# Side-chain swaps in an antibody Fv against a Streptomyces DUF433 protein

The target is a DUF433 domain-containing protein from Streptomyces.

Target sequence: MATFPRIVVHAPDAIGGRRVHVDSTILGRATSVRDLVEFFRRAEIPIDEDEIPTTPLIEWRGGGPDVWPAAE

Starting Fv, numbered sequentially along each chain: VH: QVQLVQSGAEVKKPGASVKVSCKASGYTFLSSDINWMRQAPGQGLEWMGWIYPADGYTTYADKFQGRVTFTLDTSISTAYMELSRLRSDDTAVYYCAREEGTGPSTFIGAAIWGQGTLVTVSS VL: DVVMTQSPLSLPVTLGQPASISCRSSQSVVDVMGNNWLHWYLQKPGQSPQLLIYLASNRYSGVPDRFSGSGSGTDFTLKISRVEAEDVGVYYCMQSLIEPYTFGQGTKLEIK

A model of the two together, with the target as the first chain:
């Protein structure tokens, strides 16, 4: 069994951004799924945009993949 | 303005536990991590871990894993650090601190520090 | 763990002269977006640490412009262009990219 990196997308902060960790490393603060795609691309994590909402590799805290800072 | 106010000094015996409180005011409690550090007398700073109040996620430094617990009471904007099975080398000033940055670029620094809580562990 | 090594550990300085403190990390503290997660703190005698520089080179609010930070990757420097009496204390670098977050040993700045 391969060891997968542990990906955590934290709950939105006061202005809706979400801290992102991979294992013990901070990738950054995402404000959209597009930011996640860029973080994963730069970190060479093989998760496509289509997979992000449903992959079991991502632990979503305090809100699912549809919870982002308001454009609304 | 922004403040973190910690509970008062404690004197404990080896084997006991201590719970230090850290009350936040002047900012949204859920907006940033609360980090815990300690500093033994005459020594440098040591990070113990952090808690993210928005979702309660915690990370503990391996050295303290199994002995430290971070908790929250969000109704009074207070974070707690409990350290169990105290030893004499746990004697230190314990600090809570919060991050400041919330913009598009992440900022992860302990910008605002509490005044510190001296915990003395002695026989 | 990322080991942060400061140099020098003791720094006596004449008032009005420049000072420079080095911090080296045992591994890169750069995130995938290019940010250096390296911060500088001053602990004045009897006080809590206070943030001076965040993300290697950004001065925190209210910090005088005689303080500057530079460096990237594993090598970082804090400079004070003209040391004042209020600058006395212990300076720490800290990395917060990789848990556990770690501090340098501290550099004690004193006026000679």
């Amino acid at each position: 069994m391969a060891t997968f990196p542990r990906i955590v997308v934290h709950a939105p902060d006061a202005i809706g951004g979400r801290r992102v960790h991979v294992d013990s490393t901070i990738l950054g603060r995402a404000t959209s799924v597009r930011d996640l795609v860029e973080f994963f691309r730069r970190a060479e994590i093989p998760i496509d945009e289509d997979e992000i909402p449903t992959t079991p590799l991502i632990e979503w805290r305090g809100g699912g993949p549809d919870v982002w800072p308001a454009a609304e | 303005q922004v403040q973190l106010v910690q509970s008062g000094a404690e004197v404990k015996k080896p084997g006991a536990s201590v719970k230090v409180s850290c009350k936040a005011s002047g900012y949204t409690f859920l907006s940033s991590d609360i980090n815990w550090m300690r500093q033994a007398p005459g020594q440098g700073l040591e990070w113990m871990g952090w808690i993210y109040p928005a979702d309660g996620y915690t990370t503990y430094a391996d050295k303290f894993q199994g002995r430290v617990t971070f908790t929250l009471d969000t109704s009074i904007s207070t974070a707690y650090m409990e350290l169990s099975r105290l030893r004499s080398d746990d004697t230190a000033v314990y600090y809570c601190a919060r991050e400041e940055g919330t913009g598009p670029s992440t900022f992860i620094g302990a910008a605002i520090w509490g005044q510190g809580t001296l915990v003395t562990v002695s026989s | 763990d990322v080991v942060m090594t400061q140099s020098p550990l003791s720094l006596p300085v004449t008032l009005g002269q420049p000072a420079s403190i080095s911090c080296r990390s045992s591994q890169s503290v750069v995130d995938v977006m290019g940010n250096n997660w390296l911060h500088w703190y001053l602990q004045k005698p009897g006080q809590s640490p206070q943030l001076l520089i965040y993300l290697a080179s950004n001065r925190y609010s209210g910090v005088p412009d005689r303080f500057s930070g530079s460096g990237s990757g594993t090598d970082f420097t804090l400079k004070i262009s003209r040391v004042e009496a209020e600058d006395v204390g212990v300076y720490y670098c800290m990395q917060s990219l990789i848990e556990p977050y770690t501090f340098g040993q501290g550099t004690k700045l004193e006026i000679k």

All structures and outcomes here are computed, and none is confirmed by experiment.

## 1. Heavy-chain Y52N

Under heavy-chain Y52N, the predicted interaction is unaffected, so the starting design remains the baseline. Tyrosine rests against target H10 and A11 and hydrogen-bonds to the A11 backbone, whereas asparagine only grazes A11. Heavy-chain D55 also loses hydrogen bonds, though a new one between light-chain E99 and target H21 may compensate.

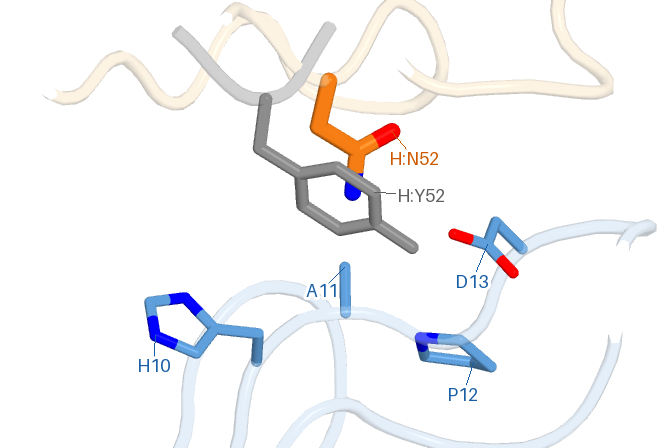
Heavy-chain Y52N beside target H10 to D13, with the old side chain gray, the new one orange and target residues blue. Throughout, dashed lines are the polar contacts of just the one model drawn; a bond that most other predictions lack is treated as absent in the text.

## 2. Heavy-chain A54G and T106G

The computed effect of heavy-chain A54G and T106G on binding is neutral, and neither is kept. A54 only brushes target A11 and P12, as T106 does target R29, so trimming both to glycine probably removes little of value.

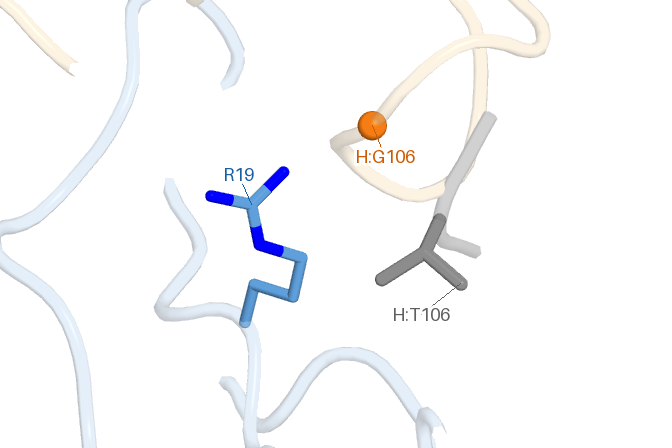
Heavy-chain T106G near target R19, with the old binder laid onto the new pose.

## 3. Light-chain E99D

With light-chain E99D, the modelled interaction is undermined, and the baseline stands. Glutamate forms a backbone-to-backbone hydrogen bond with target S24. Aspartate keeps the charge on a shorter side chain, but the variant cannot be placed reliably on the target, leaving the cause uncertain.

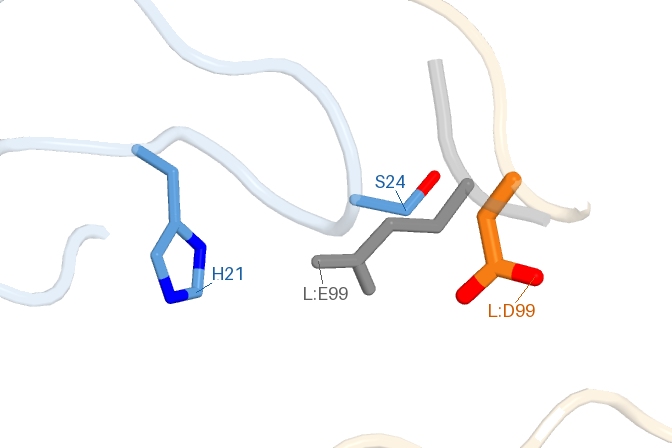
Light-chain E99D near target H21 and S24.

## 4. Heavy-chain T102V and S105Y

Grafting heavy-chain T102V and S105Y onto the baseline greatly improves its predicted grip, and both are carried forward. Where serine has no lasting contact, Y105 lies against target D35 and F39, hydrogen-bonds to D35 and pairs its backbone with that of target R29. A ring with a hydroxyl plausibly suits this partly acidic, partly aromatic patch. V102 gives up threonine's faint contact with target I15. The contacts point toward the tyrosine, but the trial isolates neither swap.

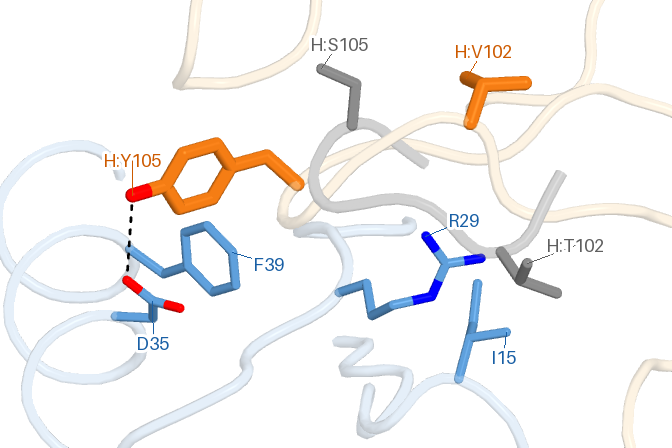
Heavy-chain S105Y and T102V with target I15, R29, D35 and F39.

## 5. Heavy-chain T106S

Under heavy-chain T106S, the predicted interaction is strongly disfavoured, so threonine stays. Both residues merely skim target R29, while heavy-chain Y57 loses its packing against target H21. These contacts do not explain so large a drop, especially as glycine is tolerated here alongside A54G in the earlier baseline.

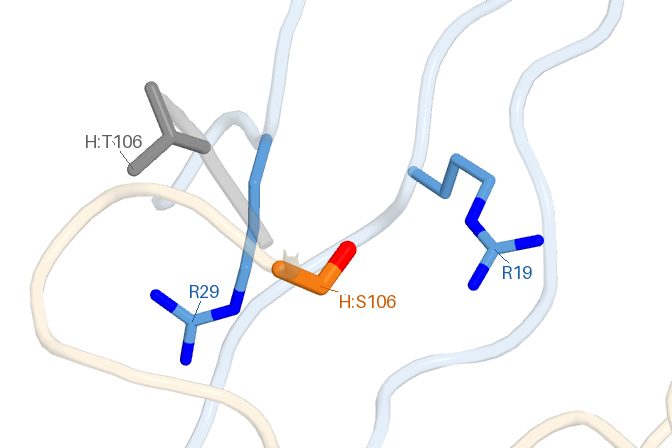
Heavy-chain T106S near target R19 and R29, with the old binder laid onto the new pose.

## 6. Heavy-chain Y57S and light-chain V32F

The computed effect of heavy-chain Y57S with light-chain V32F is severely detrimental, and both are dropped. Y57 spreads across target V8, H10, H21 and R61, whereas serine offers only a hydrogen bond to R61. F32 keeps valine's contacts with target L27, R42 and A43, adding F39 and a backbone bond to L27. The pose shifts, and heavy-chain W50 and Y52 come away from target H10. The lost ring, the added bulk or both could be responsible.

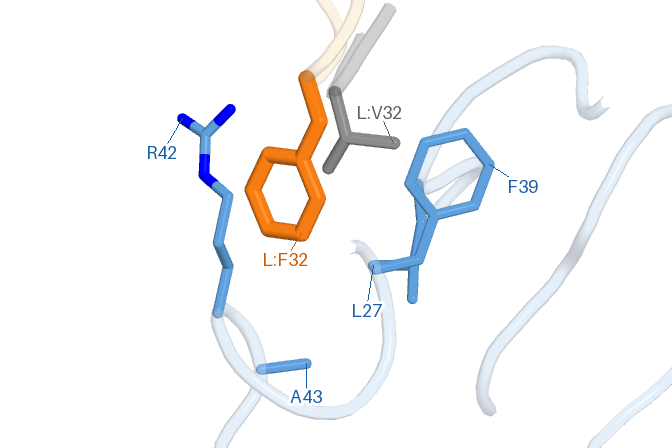
Light-chain V32F among target L27, F39, R42 and A43, with the old binder laid onto the new pose.

## 7. Heavy-chain Y52W and light-chain V32I

Owing to heavy-chain Y52W and light-chain V32I, the modelled interaction is weakened, and the baseline holds. W52 leans on target H10 and D13 but lacks tyrosine's hydrogen bonds to the A11 and D13 backbone. I32 reaches target F39 but loses the backbone hydrogen bond to R42. The new packing may not repay the lost bonds, though neither swap can be blamed alone.

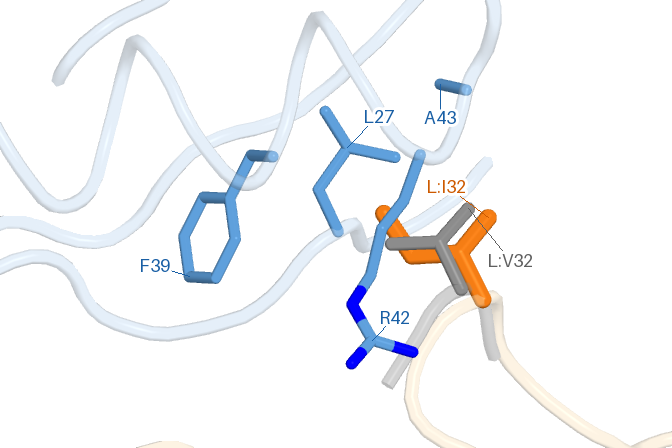
Light-chain V32I among target L27, F39, R42 and A43.

## 8. Heavy-chain G101I

Adding heavy-chain G101I improves the predicted grip, and this variant becomes the baseline. Glycine makes no consistent contact, while isoleucine settles against target D13, I15 and R29. Its branched hydrocarbon likely suits I15 and the nonpolar stems of the charged residues. This apparently outweighs losses elsewhere, including the hydrogen bond from heavy-chain Y52 to the target D13 backbone.

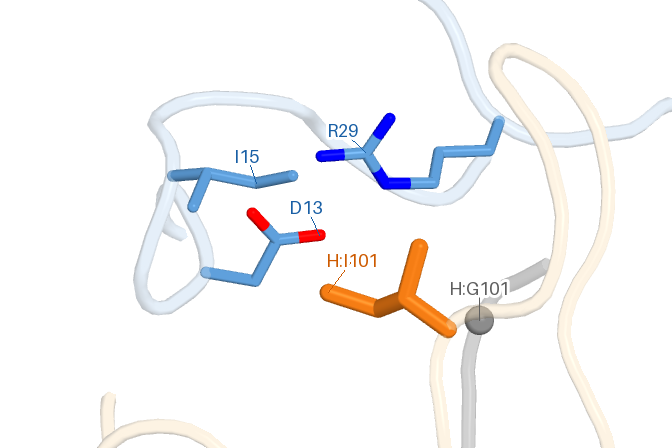
Heavy-chain G101I with target D13, I15 and R29.

## 9. Heavy-chain T58I

Under heavy-chain T58I, predicted binding is essentially unaffected, and the swap is set aside. Neither residue engages the target steadily, which probably explains the indifference, although neighbouring Y57 gains contact with target V8.

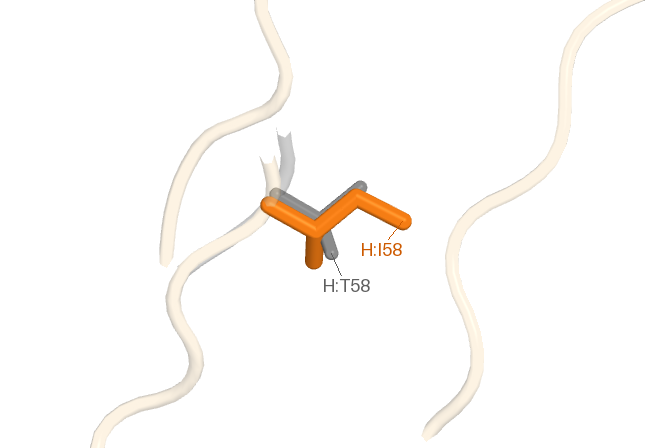
Heavy-chain T58I, with no target residue close enough to draw.

## 10. Heavy-chain G109Q

The effect of heavy-chain G109Q on computed binding is neutral, so glycine remains. Glutamine just reaches target I26 from a position that had no stable contact, presumably too glancing an encounter to matter.

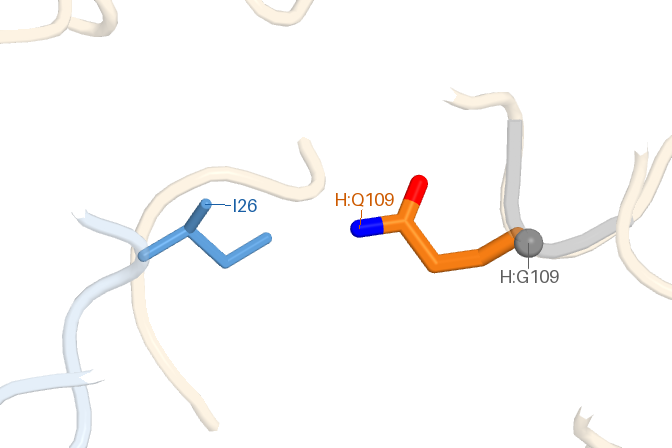
Heavy-chain G109Q near target I26.

## 11. Heavy-chain S31Y and I101Y

With heavy-chain S31Y and I101Y, the modelled interaction is badly undermined, and neither is retained. Y31 adds target D13 to serine's contact with A14. Y101 hydrogen-bonds to target D13 and R19 but abandons I15, while heavy-chain Y105 loses target F39. Polar bonds may be a poor exchange for this hydrophobic packing, although the two swaps' effects cannot be separated.

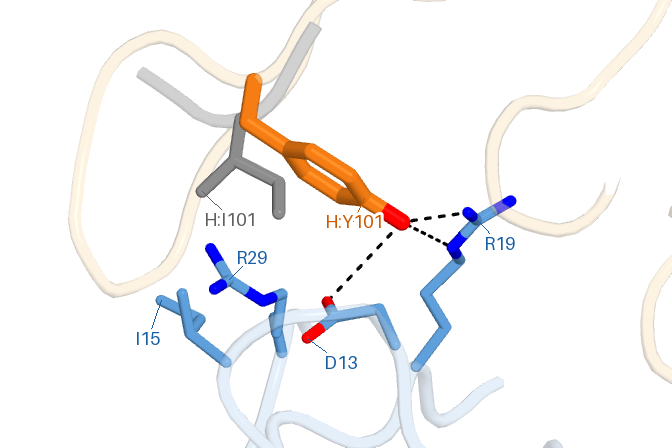
Heavy-chain I101Y with target D13, I15, R19 and R29.

## 12. Light-chain V32E

Grafting light-chain V32E onto the baseline loosens its predicted grip, so valine stays. Glutamate preserves the contacts with target R42 and A43, but both it and heavy-chain Y105 lose target F39. No salt bridge to R42 appears, suggesting that this site favours a nonpolar side chain despite the nearby positive charge.

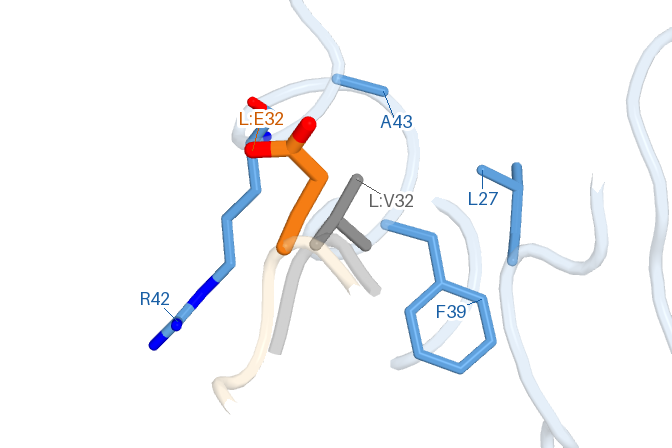
Light-chain V32E among target L27, F39, R42 and A43.

## 13. Heavy-chain Y52Q and F107W

Under heavy-chain Y52Q and F107W, the expected interaction is about the same, and the baseline is kept. W107 extends phenylalanine's footprint on target R19 and I26 to G28 and R29. Q52 retains the hydrogen bond to the target A11 backbone but loses the ring's packing, and heavy-chain D55 loses its bonds to target H10 and A11. Gains and losses may cancel, or both may be minor.

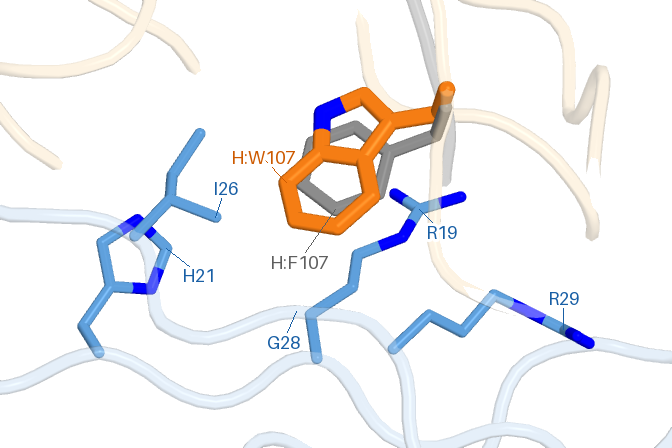
Heavy-chain F107W with target R19, H21, I26, G28 and R29.

## 14. Heavy-chain S31F and G56W

The predicted effect of heavy-chain S31F and G56W is neutral, and neither is adopted. F31 covers target D13 as well as A14, while W56, like glycine, scarcely meets target R61. Tolerance of a ring at heavy-chain position 31 hints that I101Y is the costlier swap in trial 11.

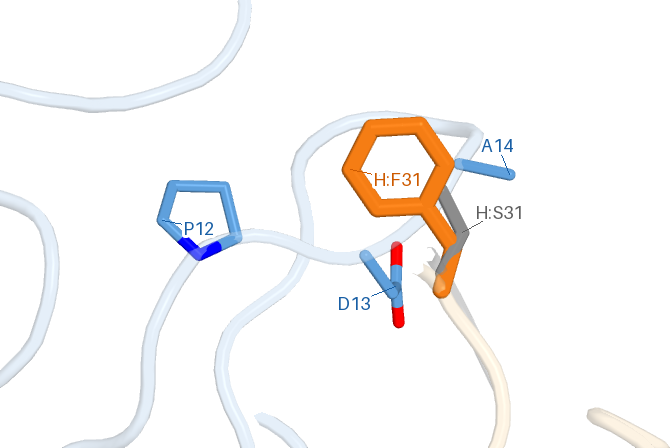
Heavy-chain S31F beside target P12, D13 and A14.

## 15. Light-chain W37F and Y101L

Owing to light-chain W37F and Y101L, the modelled interaction is sharply weakened, and both are discarded. F37 still rests on target I26, and L101 loses only tyrosine's marginal contact with it, so the direct contacts explain little. The larger aromatics may help support the surrounding binder loops.

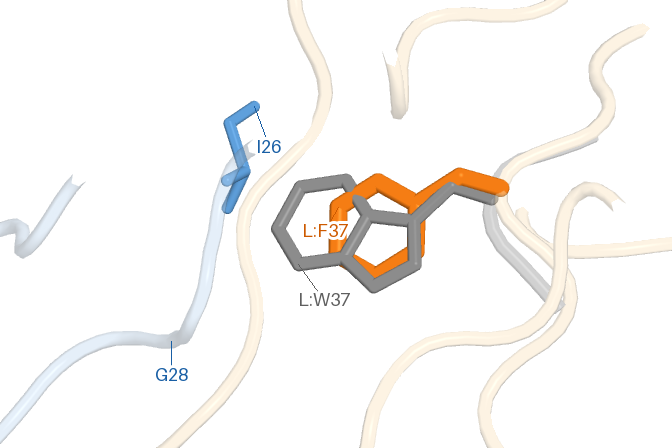
Light-chain W37F near target I26 and G28.

## The resulting design

The best design carries heavy-chain G101I, T102V and S105Y, and its predicted binding is far better than that of the start.

Final Fv: VH: QVQLVQSGAEVKKPGASVKVSCKASGYTFLSSDINWMRQAPGQGLEWMGWIYPADGYTTYADKFQGRVTFTLDTSISTAYMELSRLRSDDTAVYYCAREEIVGPYTFIGAAIWGQGTLVTVSS VL: DVVMTQSPLSLPVTLGQPASISCRSSQSVVDVMGNNWLHWYLQKPGQSPQLLIYLASNRYSGVPDRFSGSGSGTDFTLKISRVEAEDVGVYYCMQSLIEPYTFGQGTKLEIK

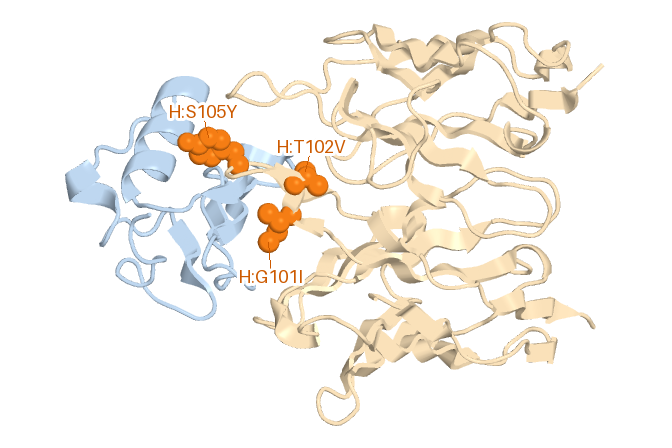
The final complex, with the target pale blue, the binder pale orange and side chains that differ from the start as orange spheres.

## What the target wants from a binder

The predictions favour a heavy-chain CDR3 that packs closely against the target. Isoleucine at 101 meets target I15, tyrosine at 105, tested together with valine at 102, meets target D35 and F39, and an aromatic at 107 covers target R19 and I26.

Around this loop, the favoured design keeps acidic heavy-chain D33 and E99 paired with target R19, and heavy-chain D55 with target R61, though no trial varies them. Heavy-chain aromatics W50, Y52 and Y57 gather at target H10, with Y52 open to smaller amide side chains. Nonpolar light-chain V32 and M33 face target F39 and R42, while light-chain L97 and E99 bond through their backbones to target I26 and S24.

The predictions disfavour light-chain V32E and E99D and heavy-chain T106S, so even conservative swaps need care. Paired swaps argue more tentatively against shrinking heavy-chain Y57 or light-chain W37 and Y101, and against enlarging light-chain V32 or heavy-chain Y52 and I101. Overall, they favour adding packing where a loop has none while preserving the hydrophobic contacts already in place.